The starting design is a 68-residue minibinder that lays its second strand along a loop of its target, a double zinc ribbon domain-containing protein from unclassified Elusimicrobiota.

Target sequence: MGFLTEAALHILLPRACAHCRGDIPLGDAEVLCLSCRELLPEPPDPACLRCGGTLGVRRDFCRSCAGRLFACRLVRAAAAHRGPAVSLVHAFKFRGLPCAARAAGRFMAREFARHGELAGFDALVPVPLHPRRERQRGYNQAEILAREVAAATGLPIMCFLERRHGKGPAWRMGKEERQTELSGAFAVRSGCEKDTTGKRLLLIDDVCATATTLEECARALREAGAADAAGWVFARA

Starting binder: MKAIIQVEEDFTYKSVEVDSLEALRKAIGNKKAYIYRKKKGEVVPSSSGQLTLEEAEKEFKELVKKYN

The predicted pose of the binder on its target:
Amino acid sequence: MGFLTEAALHILLPRACAHCRGDIPLGDAEVLCLSCRELLPEPPDPACLRCGGTLGVRRDFCRSCAGRLFACRLVRAAAAHRGPAVSLVHAFKFRGLPCAARAAGRFMAREFARHGELAGFDALVPVPLHPRRERQRGYNQAEILAREVAAATGLPIMCFLERRHGKGPAWRMGKEERQTELSGAFAVRSGCEKDTTGKRLLLIDDVCATATTLEECARALREAGAADAAGWVFARA
Amino acid sequence: MKAIIQVEEDFTYKSVEVDSLEALRKAIGNKKAYIYRKKKGEVVPSSSGQLTLEEAEKEFKELVKKYN
């Protein structure tokens, strides 16, 4: 029982790609095979300068963002939420594979430099998971993503936010209902308010669909005195 | 010629396109804003930080001069 090494275990129990089910080489820390990593889709282009969502026309801001007020100044994504990106997210959200979150985070770290508007931030702030979900899942994927981005960028991680109890999952609601339900759902942790003041803070999350979660996180940070707030996510839906 | 700006109002931002100095002045007033320019196909902030109206007018005039 104890005579198996990690190398022997990898030979006896080869890992399968989270997308295509092909073999992953021994010692490879990735969860997608090389082919599927190469198929990770580019983020939307053209994209809304604020939210990163797909533009139906060649404009700089989409209809949902143009002329409206947001605490989250901009959102950028490493990938579109399609193909292998969906498989990777499914692996860390529903299959209990934190190595998939590390793989997604490494991709975010590599893509970070391609987004020049992200260079001016002082720290990374992982979006907190609802406490019930974190207990069930055993980790917060946003913290895992943030650790990989921090390792590549040298930016510190500041776990300034907490998720309050009593709100239902945002995925069950329409856009307007999600904004109402998420109002007040996030707060700066007691004792962190002074550390938030004057900082340009980059929120880290896995998937952005409507940016409502990021907006409420940004409102909490900005109200506490942050100088700027924006989002860096693995996938844009 | 359009300028791409994000005007800070309290702790929020209003994202707008402006096509004249008059529109820029109305949008910014006594607030601060980021101004974006295109560089090699990428849209990036014109400066490292927010600009006052006076600074934004200077950047807008430079953008107009550069792109006629």
């Amino acid at each position: 029982m104890g005579f198996l090494t990690e190398a022997a275990l990898h030979i006896l129990l080869p890992r399968a790609c989270a997308h295509c089910r092909g073999d992953i080489p021994l010692g490879d820390a990735e969860v997608l095979c090389l082919s599927c990593r190469e198929l990770l889709p580019e983020p939307p282009d053209p994209a809304c300068l604020r939210c990163g969502g797909t533009l139906g026309v060649r404009r700089d801001f989409c209809r949902s963002c143009a002329g409206r007020l947001f605490a989250c100044r901009l959102v950028r994504a490493a990938a579109a939420h399609r193909g292998p990106a969906v498989s990777l997210v499914h692996a860390f959200k529903f299959r209990g594979l934190p190595c998939a979150a590390r793989a997604a985070g490494r991709f975010m770290a590599r893509e970070f430099a391609r987004h020049g508007e992200l260079a001016g931030f002082d720290a990374l702030v992982p979006v907190p998971l609802h406490p019930r979900r974190e207990r069930q899942r055993g980790y917060n994927q946003a913290e895992i993503l943030a650790r990989e981005v921090a390792a590549a960028t040298g930016l510190p991680i500041m776990c300034f936010l907490e998720r309050r109890h009593g709100k239902g999952p945002a995925w069950r609601m329409g856009k307007e209902e999600r904004q109402t339900e998420l109002s007040g759902a996030f707060a700066v942790r007691s004792g962190c308010e002074k550390d938030t003041t004057g900082k340009r803070l980059l929120l880290i999350d896995d998937v952005c669909a409507t940016a409502t979660t990021l907006e409420e996180c940004a409102r909490a940070l900005r109200e506490a005195g942050a100088a700027d707030a924006a989002g860096w996510v693995f996938a844009r839906a | 010629m359009k300028a791409i700006i994000q005007v800070e109002e309290d702790f929020t931002y209003k994202s707008v396109e402006v096509d004249s100095l008059e529109a820029l002045r109305k949008a910014i007033g006594n607030k601060k804003a980021y101004i974006y320019r295109k560089k090699k196909g990428e849209v990036v902030p014109s400066s490292s930080g927010q600009l006052t109206l006076e600074e934004a007018e200077k950047e807008f005039k430079e953008l107009v001069k550069k792109y006629n």

On that strand, Tyr13 and Ser15 form backbone hydrogen bonds with target Phe70 and Gly67. Binder Glu8 makes a salt bridge with target Arg222, while binder Gln6, Tyr13, Tyr34 and Tyr36 gather around target Arg73.

All structures and binding effects here come from a model, with nothing measured at the bench. Each variant mutates the reference, the best binder so far, and is compared with it.

## Variant 1: Phe11His

What does Phe11His do in the loop between the binder's first two strands?

Result: Predicted binding is about the same. Histidine keeps phenylalanine's contacts with target Arg222 and Glu223 and adds hydrogen bonding to Arg222, while binder Thr12 loses target Ala71. The added bonding brings no net gain, and Phe11 stays.

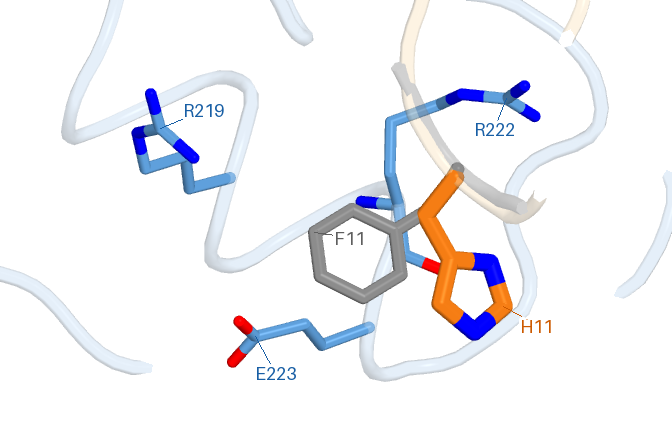
Phe11His, with the old side chain in gray, the new one in orange, and target Arg219, Arg222 and Glu223 in blue. In every panel, a dashed line is a polar contact in that particular model; the text follows the consensus of the predictions, so the two can differ.

## Variant 2: Phe11Asn

How does the smaller, polar Phe11Asn compare?

Result: It comes out level in the prediction. Asparagine still touches target Arg222 but no longer Glu223, suggesting that a ring is optional here. The reference is unchanged.

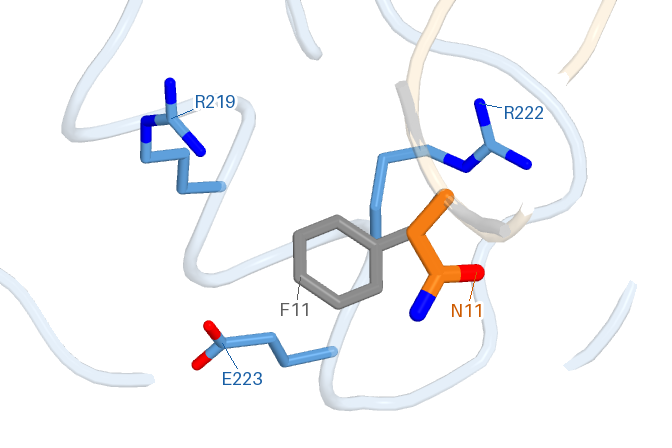
Phe11Asn beside target Arg219, Arg222 and Glu223.

## Variant 3: Tyr13Phe and Glu17Thr

What happens when the second strand takes both Tyr13Phe and Glu17Thr?

Result: Predicted binding is stronger, and this becomes the reference. Phe13 gives up tyrosine's hydrogen bond to target Asp228 but keeps the backbone bond to Phe70 and the packing against Arg73 and Arg222. Glu17 bonds to the backbone of target Asp60 at the price of bringing like charges together; neutral Thr17 bonds to Asp60 without that repulsion. This relief may explain the gain, though neither mutation is tested alone.

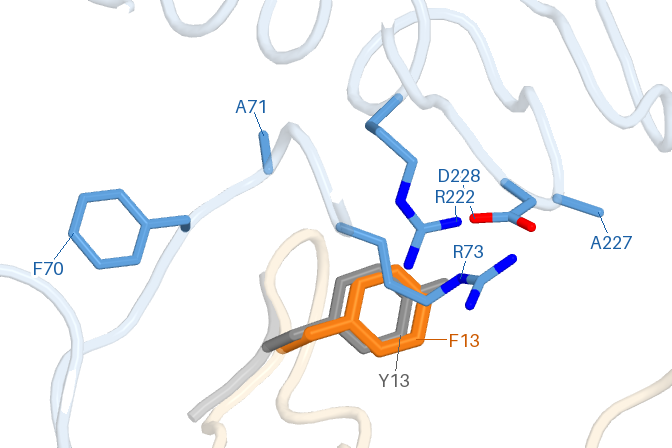
Tyr13Phe among target Phe70, Arg73, Arg222 and Asp228.

## Variant 4: Ser48Glu

What comes of adding a negative charge to a binder loop with Ser48Glu?

Result: The mutation is predicted to stabilize the complex and joins the reference. Both residues bond to target Arg200 through their backbone, so that contact does not explain the gain. Elsewhere, binder Tyr36 trades its hydrogen bond with target Arg73 for bonds with Arg76 and the Leu49 backbone, and binder Ser15 loses its bond to target Gly67.

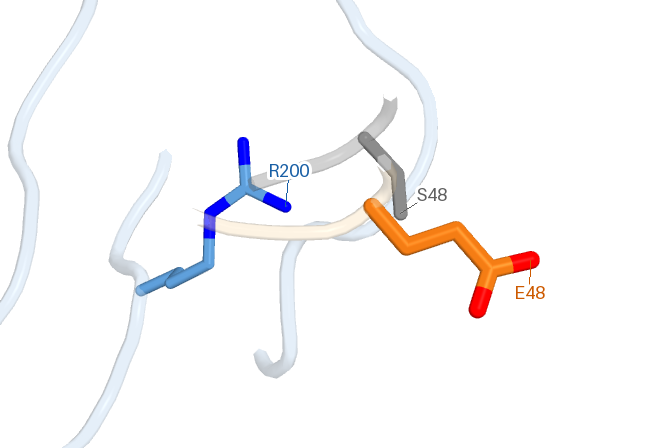
Ser48Glu near target Arg200.

## Variant 5: Ser15Glu

Does a negative charge suit the second strand, as in Ser15Glu?

Result: Predicted binding is much weaker. Serine rests against target Phe61, whereas the glutamate variant cannot be placed reliably. A long, charged side chain plausibly fits poorly beside that ring.

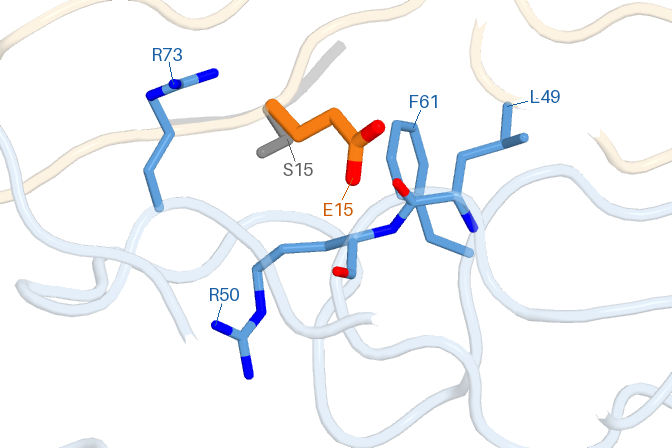
Ser15Glu laid onto the reference pose, with target Leu49, Arg50, Phe61 and Arg73.

## Variant 6: Ser15Val

What about a compact hydrophobic residue, with Ser15Val?

Result: It falls far behind in the prediction. Valine keeps target Phe61 and also reaches Arg50 and Cys65, but binder Lys2 loses its salt bridge to target Asp60. The branched side chain may crowd the site and disturb its surroundings.

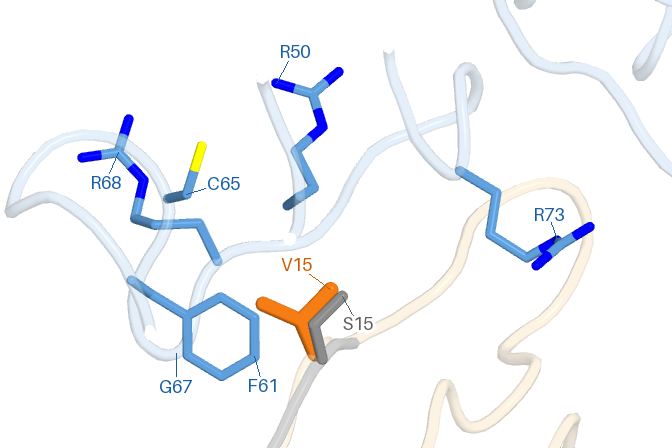
Ser15Val beside target Arg50, Phe61 and Cys65.

## Variant 7: Phe13Ile and Val43Ile

How do Phe13Ile and Val43Ile, on the second and fourth strands, fare together?

Result: The pair is computed to be strongly unfavorable. Ile13 retains target Phe70 and Arg73 but loses the ring's contact with Arg222. Position 43 switches from target Glu117 to Leu49. The missing ring is a plausible cause, but the two effects cannot be separated.

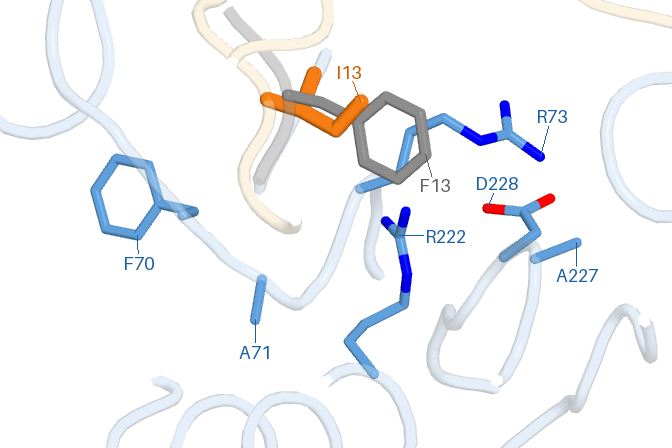
Phe13Ile among target Phe70, Arg73 and Arg222.

## Variant 8: Tyr34Phe

Does it matter if Tyr34Phe removes a hydroxyl from the third strand?

Result: Predicted binding hardly changes, and Tyr34 stays. Hydrogen bonds to target Arg200 and Asp228 disappear, while the ring still lies against both and against Arg73. Packing seems to matter more here than the hydroxyl.

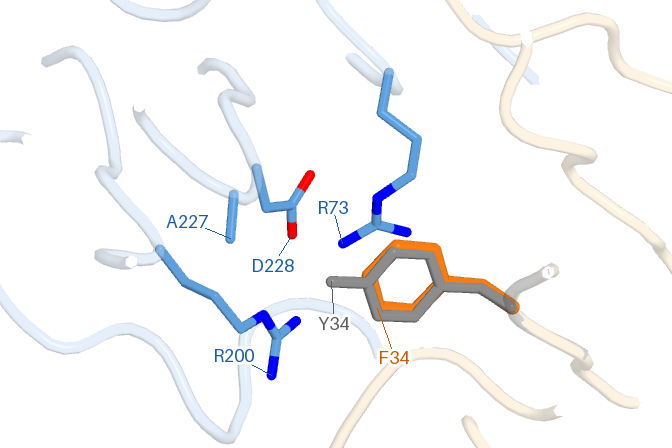
Tyr34Phe with target Arg73, Arg200 and Asp228.

## Variant 9: Val16Lys

What does a positive charge on the second strand, from Val16Lys, do?

Result: It is computed to be roughly neutral and is not kept. Valine and lysine both merely graze target Phe61, which probably explains the tolerance.

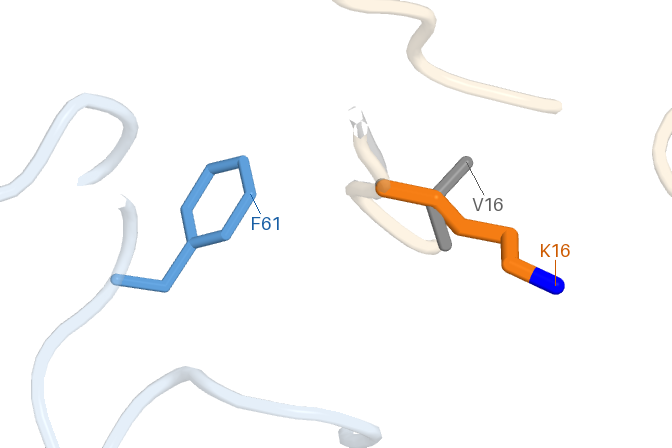
Val16Lys near target Phe61.

## Variant 10: Glu9Phe and Phe13Ile

What if Glu9Phe, on the first strand, accompanies Phe13Ile?

Result: The pair is predicted to destabilize the complex greatly. Phe9 touches target Leu69 just as glutamate does, and Ile13 again loses target Arg222. The binder shifts, separating its Tyr34 from target Arg200 and breaking its Lys2 salt bridge with target Asp60. Either mutation could contribute.

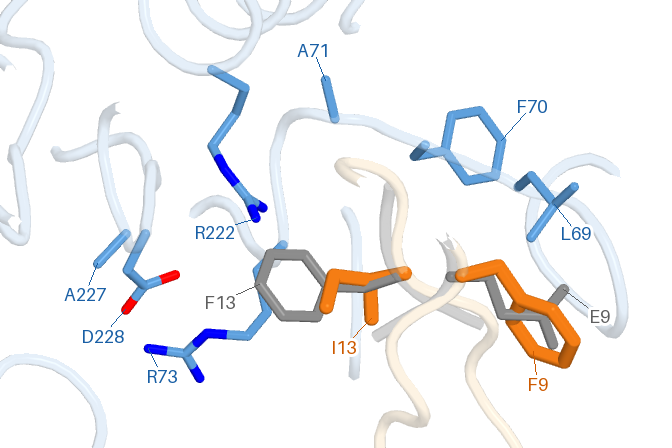
Glu9Phe and Phe13Ile with target Leu69, Phe70, Arg73 and Arg222.

## Variant 11: Glu8Trp and Tyr36Trp

How do the first and third strands respond to the large rings of Glu8Trp and Tyr36Trp?

Result: Predicted binding is weaker. Trp8 replaces the salt bridge to target Arg222 with simple packing. Trp36 lies against target Leu49, Leu74 and Glu117 but lacks tyrosine's hydrogen bonds to Arg76 and the Leu49 backbone. Taken together, the added bulk apparently does not repay the lost polar interactions.

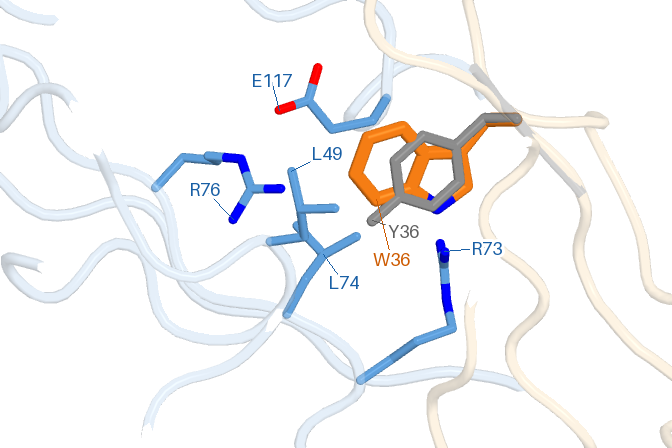
Tyr36Trp among target Leu49, Leu74, Arg76 and Glu117.

## Variant 12: Val43Thr

What follows when Val43Thr swaps a methyl for a hydroxyl on the fourth strand?

Result: The variant comes out far behind in the prediction. Valine sits against target Glu117, but threonine yields no dependable bound arrangement. Since the two are similar in shape, polarity is the likely problem.

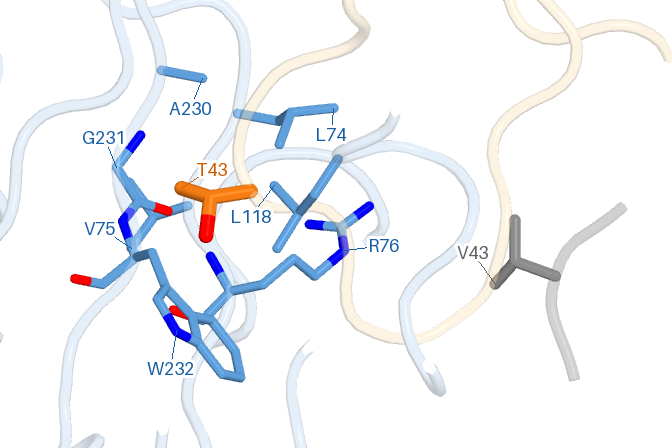
Val43Thr laid onto the reference pose, with target Leu74, Val75, Arg76 and Leu118.

## Variant 13: Ser15Leu

Can the second strand use a longer hydrophobic side chain, from Ser15Leu?

Result: The mutation is computed to be highly unfavorable. The model cannot settle on a placement, so what replaces serine's contact with target Phe61 is unknown. All three replacements tried are larger than serine, which points to limited room.

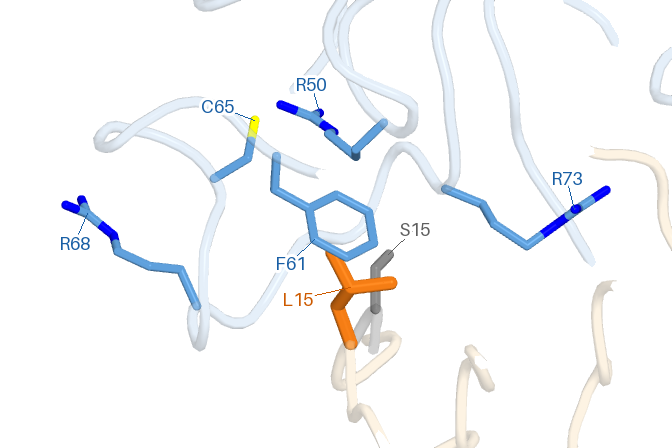
Ser15Leu with target Arg50, Phe61 and Cys65.

## Variant 14: Asp10Thr and Phe13Ile

How does the loop mutation Asp10Thr combine with Phe13Ile?

Result: Predicted binding is far weaker. Asp10 only brushes target Arg222, and Thr10 has no lasting contact. Ile13 loses Arg222 once more, and hydrogen bonds from binder Gln6 and Phe11 to target Arg73 and Arg222 also go. Phe13Ile is common to three large setbacks, making it the main suspect, although it never appears alone.

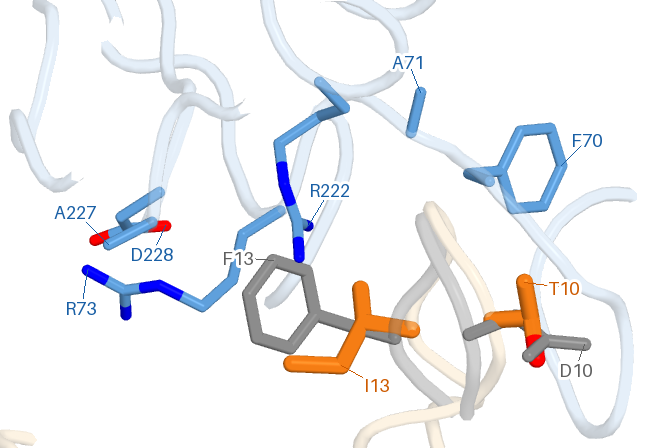
Asp10Thr and Phe13Ile with target Phe70, Arg73 and Arg222.

## Variant 15: Val43Ser

What does the small, polar Val43Ser do on the fourth strand?

Result: It is predicted to destabilize the complex severely. No trustworthy pose emerges to compare with valine's packing against target Glu117. As with threonine, losing nonpolar surface appears costly.

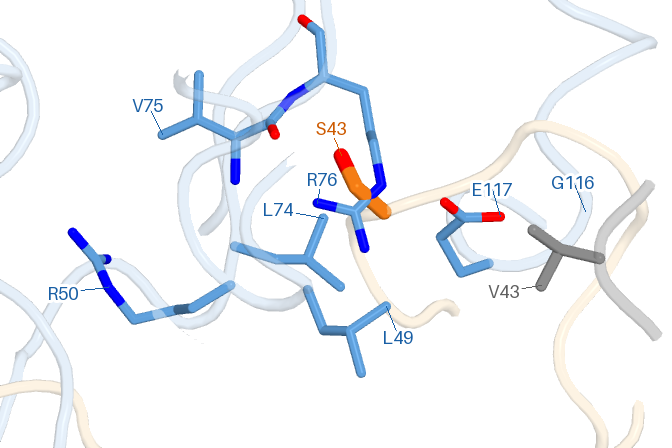
Val43Ser laid onto the reference pose, with target Leu49, Leu74 and Glu117.

## Variant 16: Glu42Gly

What is the effect of removing a fourth-strand side chain with Glu42Gly?

Result: It comes out ahead in the prediction and becomes the reference. Glutamate has no consistent partner on the target, while glycine lightly touches target Leu49. Binder Ile4 and Tyr36 regain target Phe61 and Arg73, and binder Lys38 takes over from Lys2 in the salt bridge to target Asp60, though binder Thr17 loses some packing. Glycine may let the strands settle more comfortably.

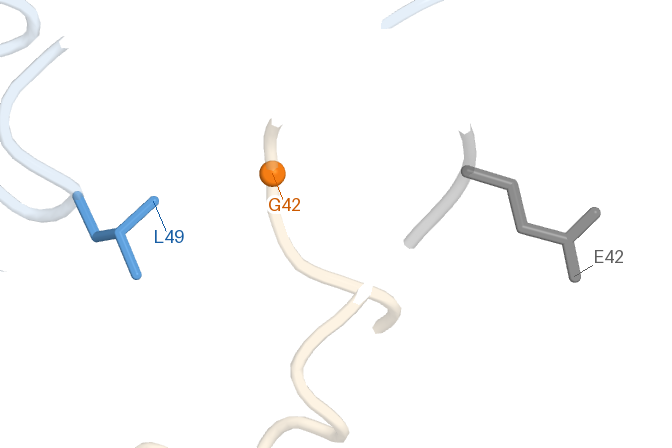
Glu42Gly near target Leu49, with the old binder laid onto the new pose.

## Variant 17: Gly42Leu

How does a hydrophobic side chain fare at the same spot, with Gly42Leu?

Result: Predicted binding is weaker, so glycine stays. Leucine does not maintain the light contact with target Leu49, and binder Val43 loses target Glu117. Glycine's small size or flexibility may be its advantage over both leucine and glutamate.

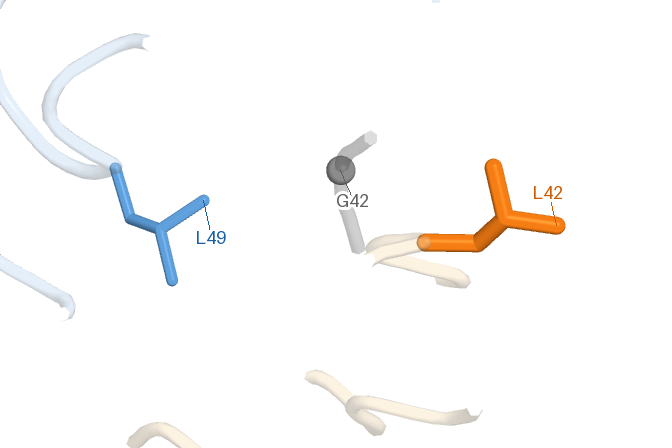
Gly42Leu near target Leu49.

## Variant 18: Phe13Trp

What happens when Phe13Trp enlarges the ring on the second strand?

Result: The prediction is essentially a tie, and Phe13 stays. Tryptophan keeps target Phe70, Arg73 and Arg222 and adds Ala71 and Asp228, while binder Tyr34 loses its packing against Asp228. The site seems to accept a larger ring without rewarding it.

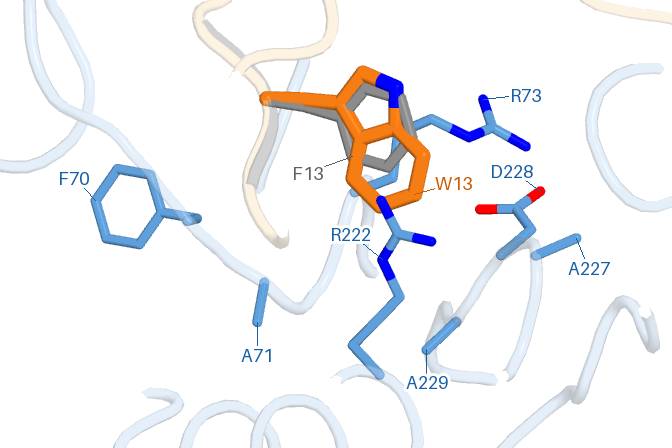
Phe13Trp among target Phe70, Ala71, Arg73, Arg222 and Asp228.

## What the target wants

The best design is variant 16, carrying Tyr13Phe, Glu17Thr, Glu42Gly and Ser48Glu. Its predicted binding is much stronger than the starting design's, and its interface is modelled with confidence.

Final binder: MKAIIQVEEDFTFKSVTVDSLEALRKAIGNKKAYIYRKKKGGVVPSSEGQLTLEEAEKEFKELVKKYN

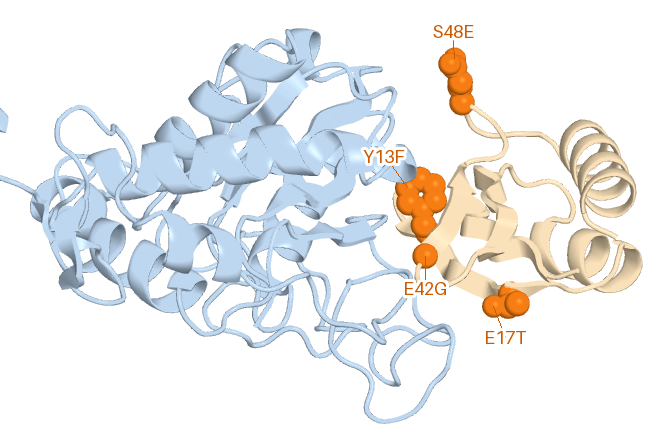
The final complex, with the target in pale blue, the binder in pale orange and side chains that differ from the start as orange spheres.

The predictions favor a binder strand paired with the backbone of target Phe70, with an aromatic ring at binder position 13 against target Arg73 and Arg222. They also favor a small serine at 15, a nonpolar valine at 43, glycine at 42 and glutamate at 48. On the less certain evidence of paired mutations, they prefer neutral Thr17 beside target Asp60, and binder Glu8 and Tyr36 with their polar interactions intact. Binder positions 11 and 16 tolerate the changes tried, and the ring at 34 can do without its hydroxyl.

The predictions argue against larger residues at 15, polar ones at 43, leucine at 42, tryptophans at 8 and 36 together and, most likely, losing the ring at 13.